# Nanobody mutations at a charged helical surface of Rrp5

The site studied here on the rRNA biogenesis protein Rrp5 posed a problem of mixed chemistry. Its helices carried acidic and basic side chains close together, interspersed with nonpolar ones, so a binder had to cover hydrophobic surface while accommodating charges of both signs. All structures and outcomes below came from a structure prediction model, and none was tested experimentally.

Target sequence: MSRIKLLLDVVNGMRSLADSLEIMANAMSDGDSIPKEKVSAQKGADTPSVTHEQLRELAVKLSREKKREEIKQLIEKYGVKNITAVAVSDLDAFYADLQQMEVE

Starting nanobody (VHH): QVQLQESGGGLVQAGGSLRLSCAVSGSISGIDFLDWYRQAPGKQRELVASLSRLGNTEYADSVKGRFTITRDNAKNTVYLQMNSLKPEDTAVYYCHAILAGYDFDVDYTEYWGQGTQVTVSS

Backbone model:
Amino acid sequence: MSRIKLLLDVVNGMRSLADSLEIMANAMSDGDSIPKEKVSAQKGADTPSVTHEQLRELAVKLSREKKREEIKQLIEKYGVKNITAVAVSDLDAFYADLQQMEVE
Amino acid sequence: QVQLQESGGGLVQAGGSLRLSCAVSGSISGIDFLDWYRQAPGKQRELVASLSRLGNTEYADSVKGRFTITRDNAKNTVYLQMNSLKPEDTAVYYCHAILAGYDFDVDYTEYWGQGTQVTVSS
């Protein structure tokens, strides 16, 4: 099998991905910025059951219920600046931590 | 900017029904929570019903089974259907919205309507 042909197949795959990202970016530019789900390819083994939108809803609810300091500490624990920046692999854990605040 | 305008308040007999409307300026889909609050004379303002952007609802115990919050995104309007009204439901009812940006950490913006009077006579 030619290694040059294999490399060209990889290059073509990268070009296809880039075209897809350009289409997404153009759709976002034509209107108000819509919060994006992360559009990068997911790792095949890590599929969270919780979405960023679900995480954000619970976090906003808890902030309304005087849990602001607890949420801020949790954000710092995960090393992110805001809820949208929470890594896909951390979504389920972060959500579980938020649910623990809700019981308190 | 979000502006909220209530309508549909008035005088109604006990056991009756009333539907409040809240017209929302701008897109309702960007709002994280849409709520109804009420304030009776001499009491603190209290949450009556809440509707999240994901469609989850919560109600005060005193109104569960009688009140229903809904929205119509095409009309940019949130509704409060109030059934089996009691004199204790007499209050000024306020439309309320929560907007948290995509950079949300712990802070959010609140918007309030001017209120509409609901009076339930015995």

Residues were numbered sequentially along each chain, without an antibody numbering scheme. A script chose the mutations, all in the nanobody. Each candidate was compared with the parent sequence, meaning the best design up to that point.

## CDR1 and CDR3 along the basic face

The first candidate carried D32W and A100Q. In CDR1, D32 had formed a salt bridge with target R56, while A100 in CDR3 had grazed target R56 and V60. Predicted affinity fell relative to the parent sequence. No reliable pose emerged. Loss of the charge pair and added bulk were both plausible causes.

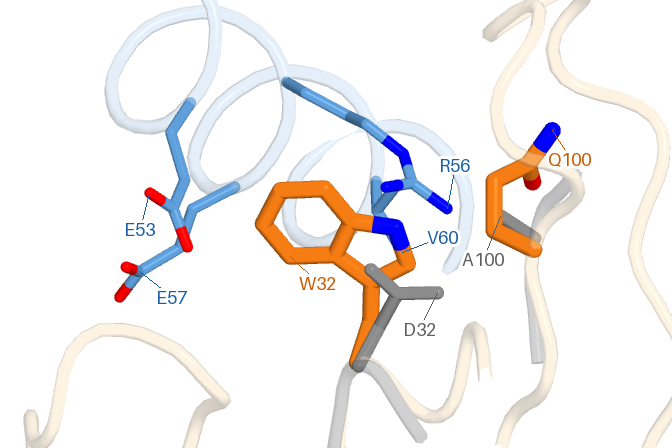
D32W and A100Q laid onto the parent's pose near target E53, R56, E57 and V60, with old side chains gray, new ones orange and target residues blue. These views use one predicted model apiece and draw its polar contacts as dashes; the discussion ignores those that don't recur across predictions.

Next came D35Q, Y102L and V106W. D35 had paired with target R64, and Y102 had made a backbone hydrogen bond to target T84. V106 had made one to target S63 and rested against target R68, I71 and K72. This combination greatly worsened modelled binding. The complex could not be placed with confidence; neutralizing the partner of R64 or crowding position 106 may have been responsible.

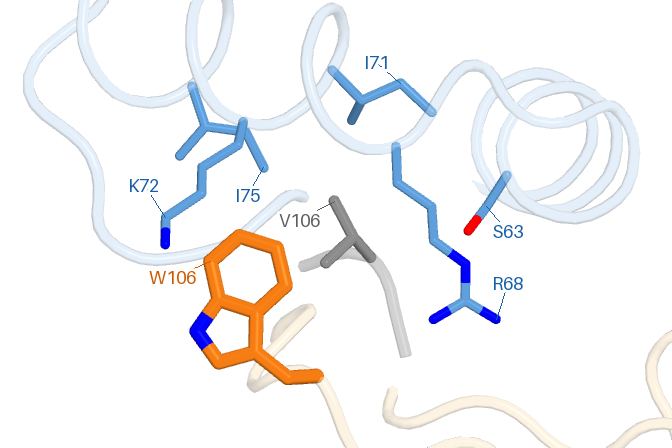
V106W laid onto the parent's pose near target S63, R68, I71, K72 and I75.

G101N, Y102F and D105I altered CDR3 alone. G101 had brushed target R56, Y102 had bonded to target T84, and D105 had lain loosely by target I71, I75, K81 and N82. Against the parent sequence, the prediction came out worse. N101 found no stable partner, F102 lay against target R56, and I105 only skimmed target I75. Binder F104 lost its packing on target A59 and V60 and its backbone bond with target I83, suggesting that the loop had been unseated.

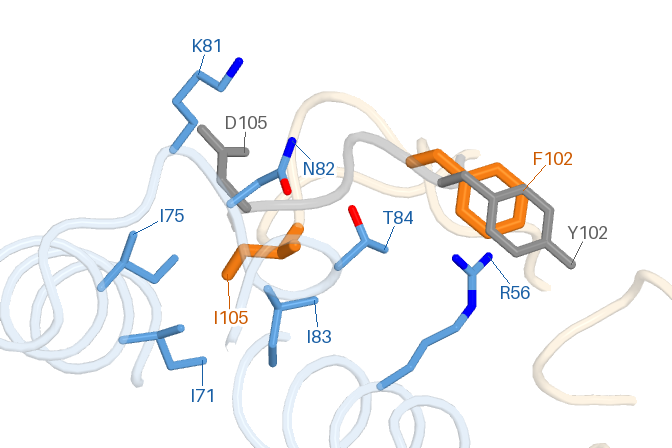
Y102F and D105I with target R56, I71, I75, K81, N82, I83 and T84.

## CDR2 and the CDR3 tip

Another candidate combined N56H, D103K and D105N. N56 in CDR2 had hydrogen-bonded to target E57, whereas both aspartates had made only glancing contacts around target N82. The set was predicted to be affinity-enhancing and became the parent sequence. H56 packed against target E57, K103 stayed marginal, and N105 bonded to the backbone of target K81. An amide can donate a hydrogen bond where a carboxylate cannot, but no single mutation could be credited.

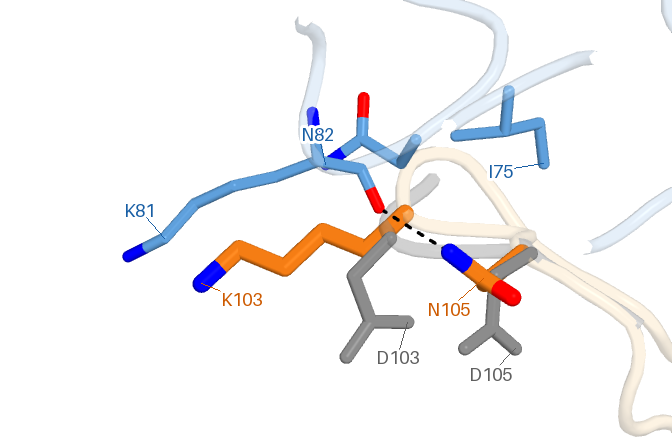
D105N and D103K with target I75, K81 and N82.

V106G removed the side chain that had rested on target R68, I71 and K72. The variant was expected to bind more avidly than the parent sequence and was carried forward. G106 kept the backbone bond to target S63. Binder F104 now reached target I71, and binder D107 gained a salt bridge with target K72, although some contacts disappeared, including the bond from binder N105 to target K81. Glycine probably gave its neighbors room to settle against the helix.

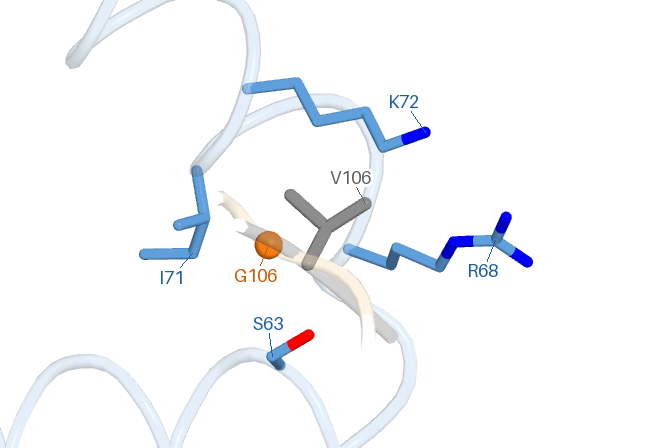
V106G with target S63, R68, I71 and K72.

R53L replaced a CDR2 arginine that had paired with target E53 while lying near the like charge of target R56. In the model, it performed on par with the parent sequence and was not retained. L53 made only slight contact with target R56. Losing an attraction and a repulsion together may have cancelled out.

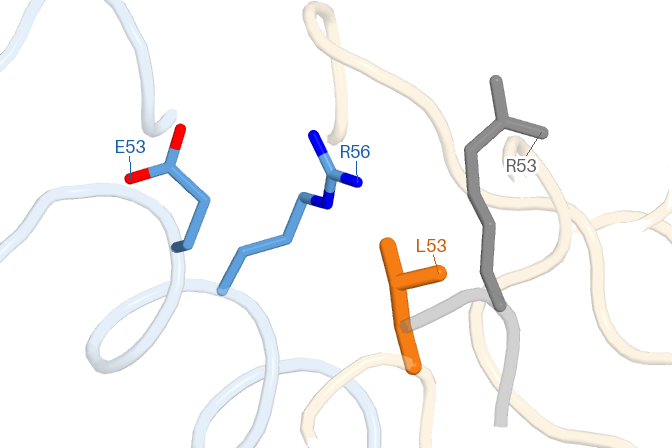
R53L with target E53 and R56.

R53K, L54M and H96R were then combined. R53 had bridged to target E53, L54 had covered target E53, Q54 and E57, and H96 had lain at the fringe of target R64. Predicted affinity dropped sharply. M54 preserved the packing, but K53 lost the salt bridge while remaining near target R56. R96 brought positive charge beside target R64, which lost its contacts with binder Y37 and I98. Uncompensated repulsion was a likely cause.

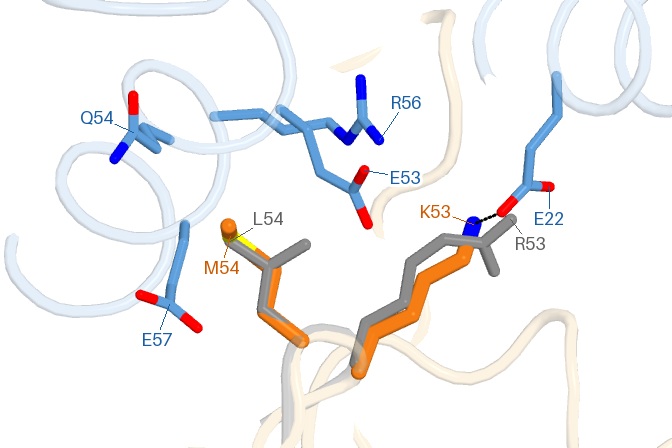
L54M and R53K with target E22, E53, Q54, R56 and E57, the parent laid onto the new pose.

S52A and L54G trimmed a serine that had hydrogen-bonded to target E57 and the leucine packed beside it. Together they worsened computed binding. A52 still touched target E57 but had no hydroxyl to offer, G54 scarcely reached it, and binder R53 lost its bridge to target E53. CDR2 appeared to have loosened its hold on the acidic patch.

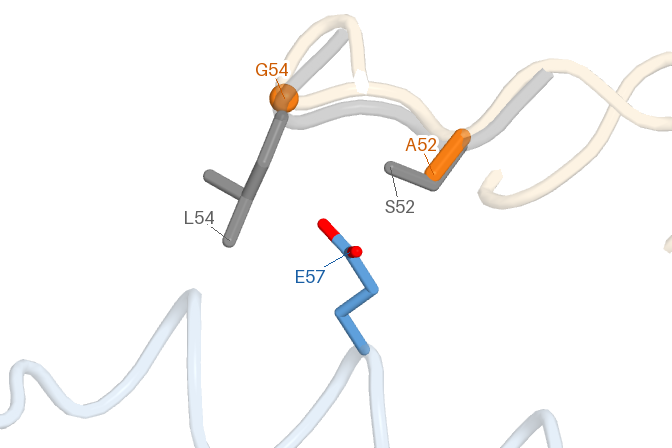
L54G and S52A with target E57, the parent laid onto the new pose.

## Around target V60 and R64

The next candidate carried S50F, G101N and Y108P. S50 had grazed target R64, G101 had made a backbone bond to target R56, and Y108 had lain against target S63 and R64. The prediction was far worse than for the parent sequence. No dependable pose was obtained. Proline could have distorted CDR3 while removing an aromatic contact, and phenylalanine could have crowded R64.

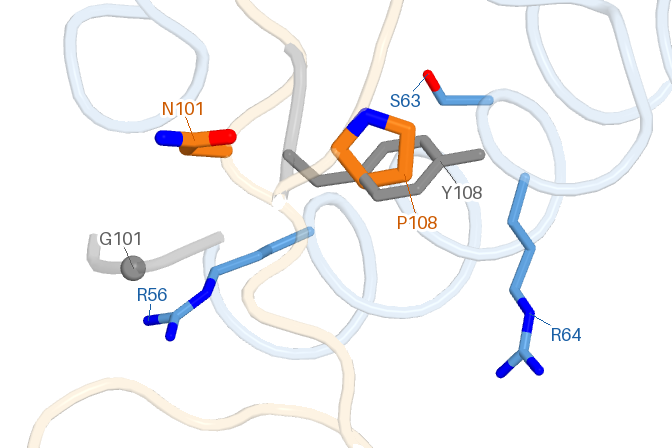
G101N and Y108P laid onto the parent's pose near target R56, S63 and R64.

G30N and F33Y changed CDR1, where G30 had just reached target R56 and F33 had packed against target V60, K61 and R64. The pair was classed as affinity-enhancing in the model and became the parent sequence. N30 remained peripheral. Y33 kept the packing on target V60 and K61 and added a hydrogen bond to the backbone of target E57. That bond offered a plausible explanation, although F33Y was not tested alone.

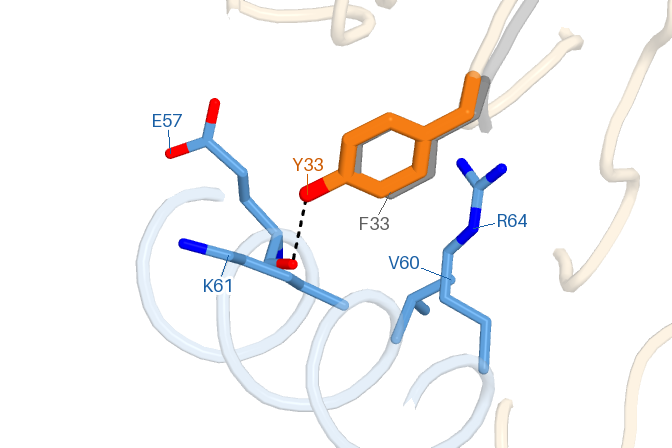
F33Y with target E57, V60, K61 and R64.

D35S, G101F and Y108R replaced, respectively, the salt-bridge partner of target R64, the glycine bonded to target R56, and the ring lying on target S63 and R64. This variant was expected to bind much less avidly than the parent sequence. The pose shifted. F101 kept the backbone bond, but S35 hardly reached target R64, and R108 bonded to target S63 while approaching the like charge of target R68. Binder F104 also lost packing. Removing an acid and adding a base probably suited this positive surface poorly.

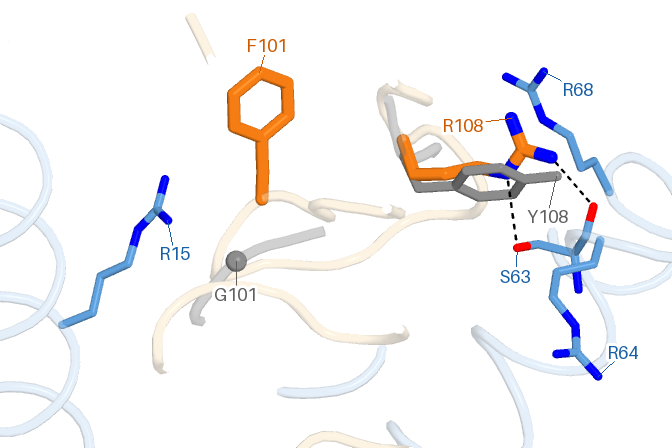
Y108R and G101F with target R15, S63, R64 and R68, the parent laid onto the new pose.

## The acidic patch and the CDR3 contacts

L54F enlarged the leucine that had covered target E53, Q54 and E57. It performed worse than the parent sequence in the prediction. F54 still met target E53 and E57 but no longer Q54, suggesting that a flat ring fitted less well than a branched chain.

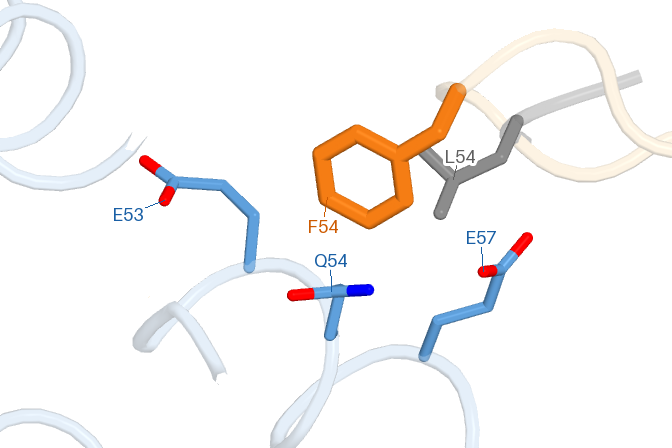
L54F with target E53, Q54 and E57.

N105L replaced an asparagine that by then only skirted target K72, I75 and K81. Predicted affinity declined. L105 packed against target N82, and the contacts did not clearly explain the loss. A nonpolar group may have been unfavorable at this largely polar edge.

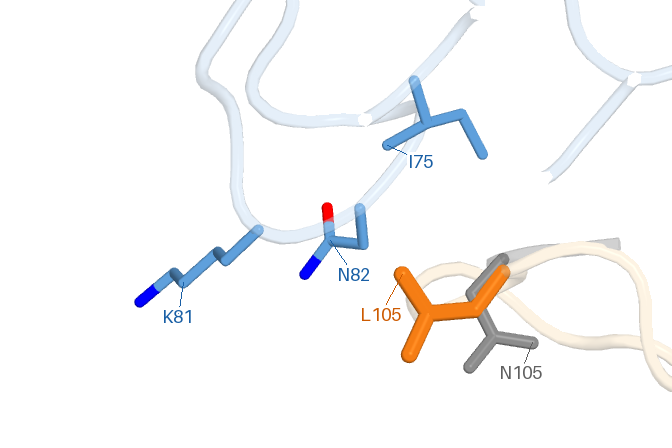
N105L with target I75, K81 and N82, the parent laid onto the new pose.

A100W and D107E enlarged an alanine nestled against target V60 and an aspartate paired with target R68 and K72. They severely worsened modelled binding. The candidate had no trustworthy pose. Since glutamate kept the charge, crowding by tryptophan seemed likelier, but altered salt-bridge geometry could not be excluded.

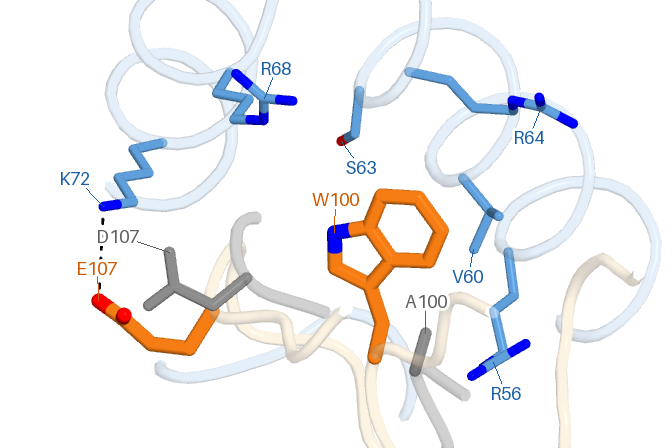
A100W and D107E laid onto the parent's pose near target R56, V60, S63, R64, R68 and K72.

L54G, now on its own, removed the side chain lying across target E53, Q54 and E57. Relative to the parent sequence, the computed result was worse. G54 retained only a faint contact with target E57, indicating that leucine's packing mattered even with binder S52 intact.

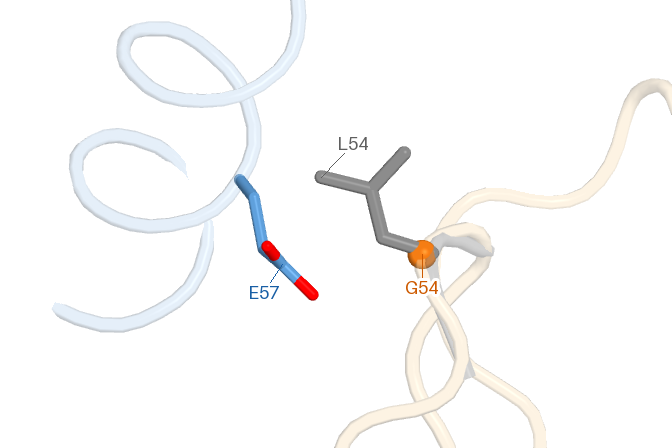
L54G with target E57, the parent laid onto the new pose.

I98V shortened a CDR3 residue that had packed against target R64. It was predicted to be affinity-neutral and was not kept. V98 maintained that packing, so the extra carbon seemed dispensable, although the bond from binder Y37 to target R64 was lost.

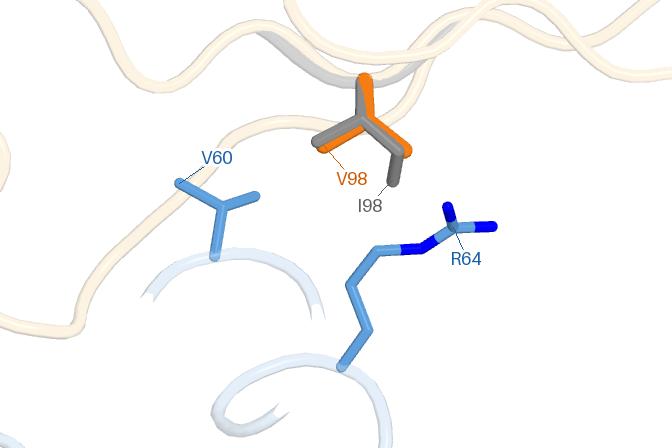
I98V with target V60 and R64, the parent laid onto the new pose.

Y102W replaced a tyrosine that had both packed against target T84 and bonded to it through the backbone. The variant was expected to bind about as avidly as the parent sequence, which stayed in place. W102 preserved both interactions, suggesting that either ring could serve.

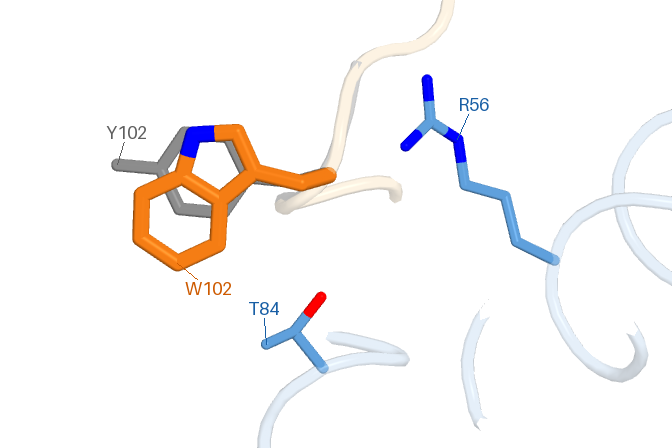
Y102W with target R56 and T84.

## The interface as a whole

The best design carried G30N, F33Y, N56H, D103K, D105N and V106G. It had a confidently modelled interface and was predicted to bind far better than the starting nanobody.

Final sequence: QVQLQESGGGLVQAGGSLRLSCAVSGSISNIDYLDWYRQAPGKQRELVASLSRLGHTEYADSVKGRFTITRDNAKNTVYLQMNSLKPEDTAVYYCHAILAGYKFNGDYTEYWGQGTQVTVSS

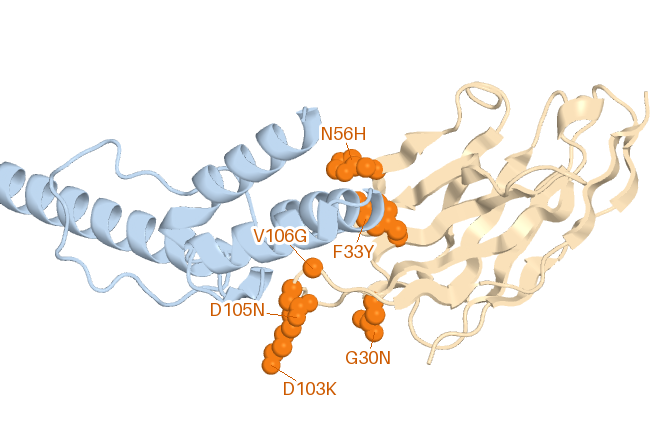
The final complex, with the target pale blue, the binder pale orange and side chains that differ from the start as orange spheres.

The predictions favored acids facing the target's basic residues: binder D32 at R56, D35 at R64, E58 at K61, and D107 at R68 and K72. These pairs were never mutated in isolation, so their individual worth remained uncertain. At the acidic patch, the favored design surrounded target E57 with hydrogen bonds from binder Y33, S52 and H56, and leucine at 54 outperformed both glycine and phenylalanine.

In CDR3, the favored arrangement seated binder F104 on target A59, V60, S63 and I71, with backbone bonds from the loop to target R56, S63, I83 and T84. It had small residues at binder positions 100, 101 and 106, asparagine rather than leucine at 105, and an aromatic ring at 108. Positions 53, 98 and 102 tolerated some variation. The predictions argued against combinations that put bulk at positions 100 or 106, removed the acids at 32 or 35, or added positive charge beside target R64 and R68.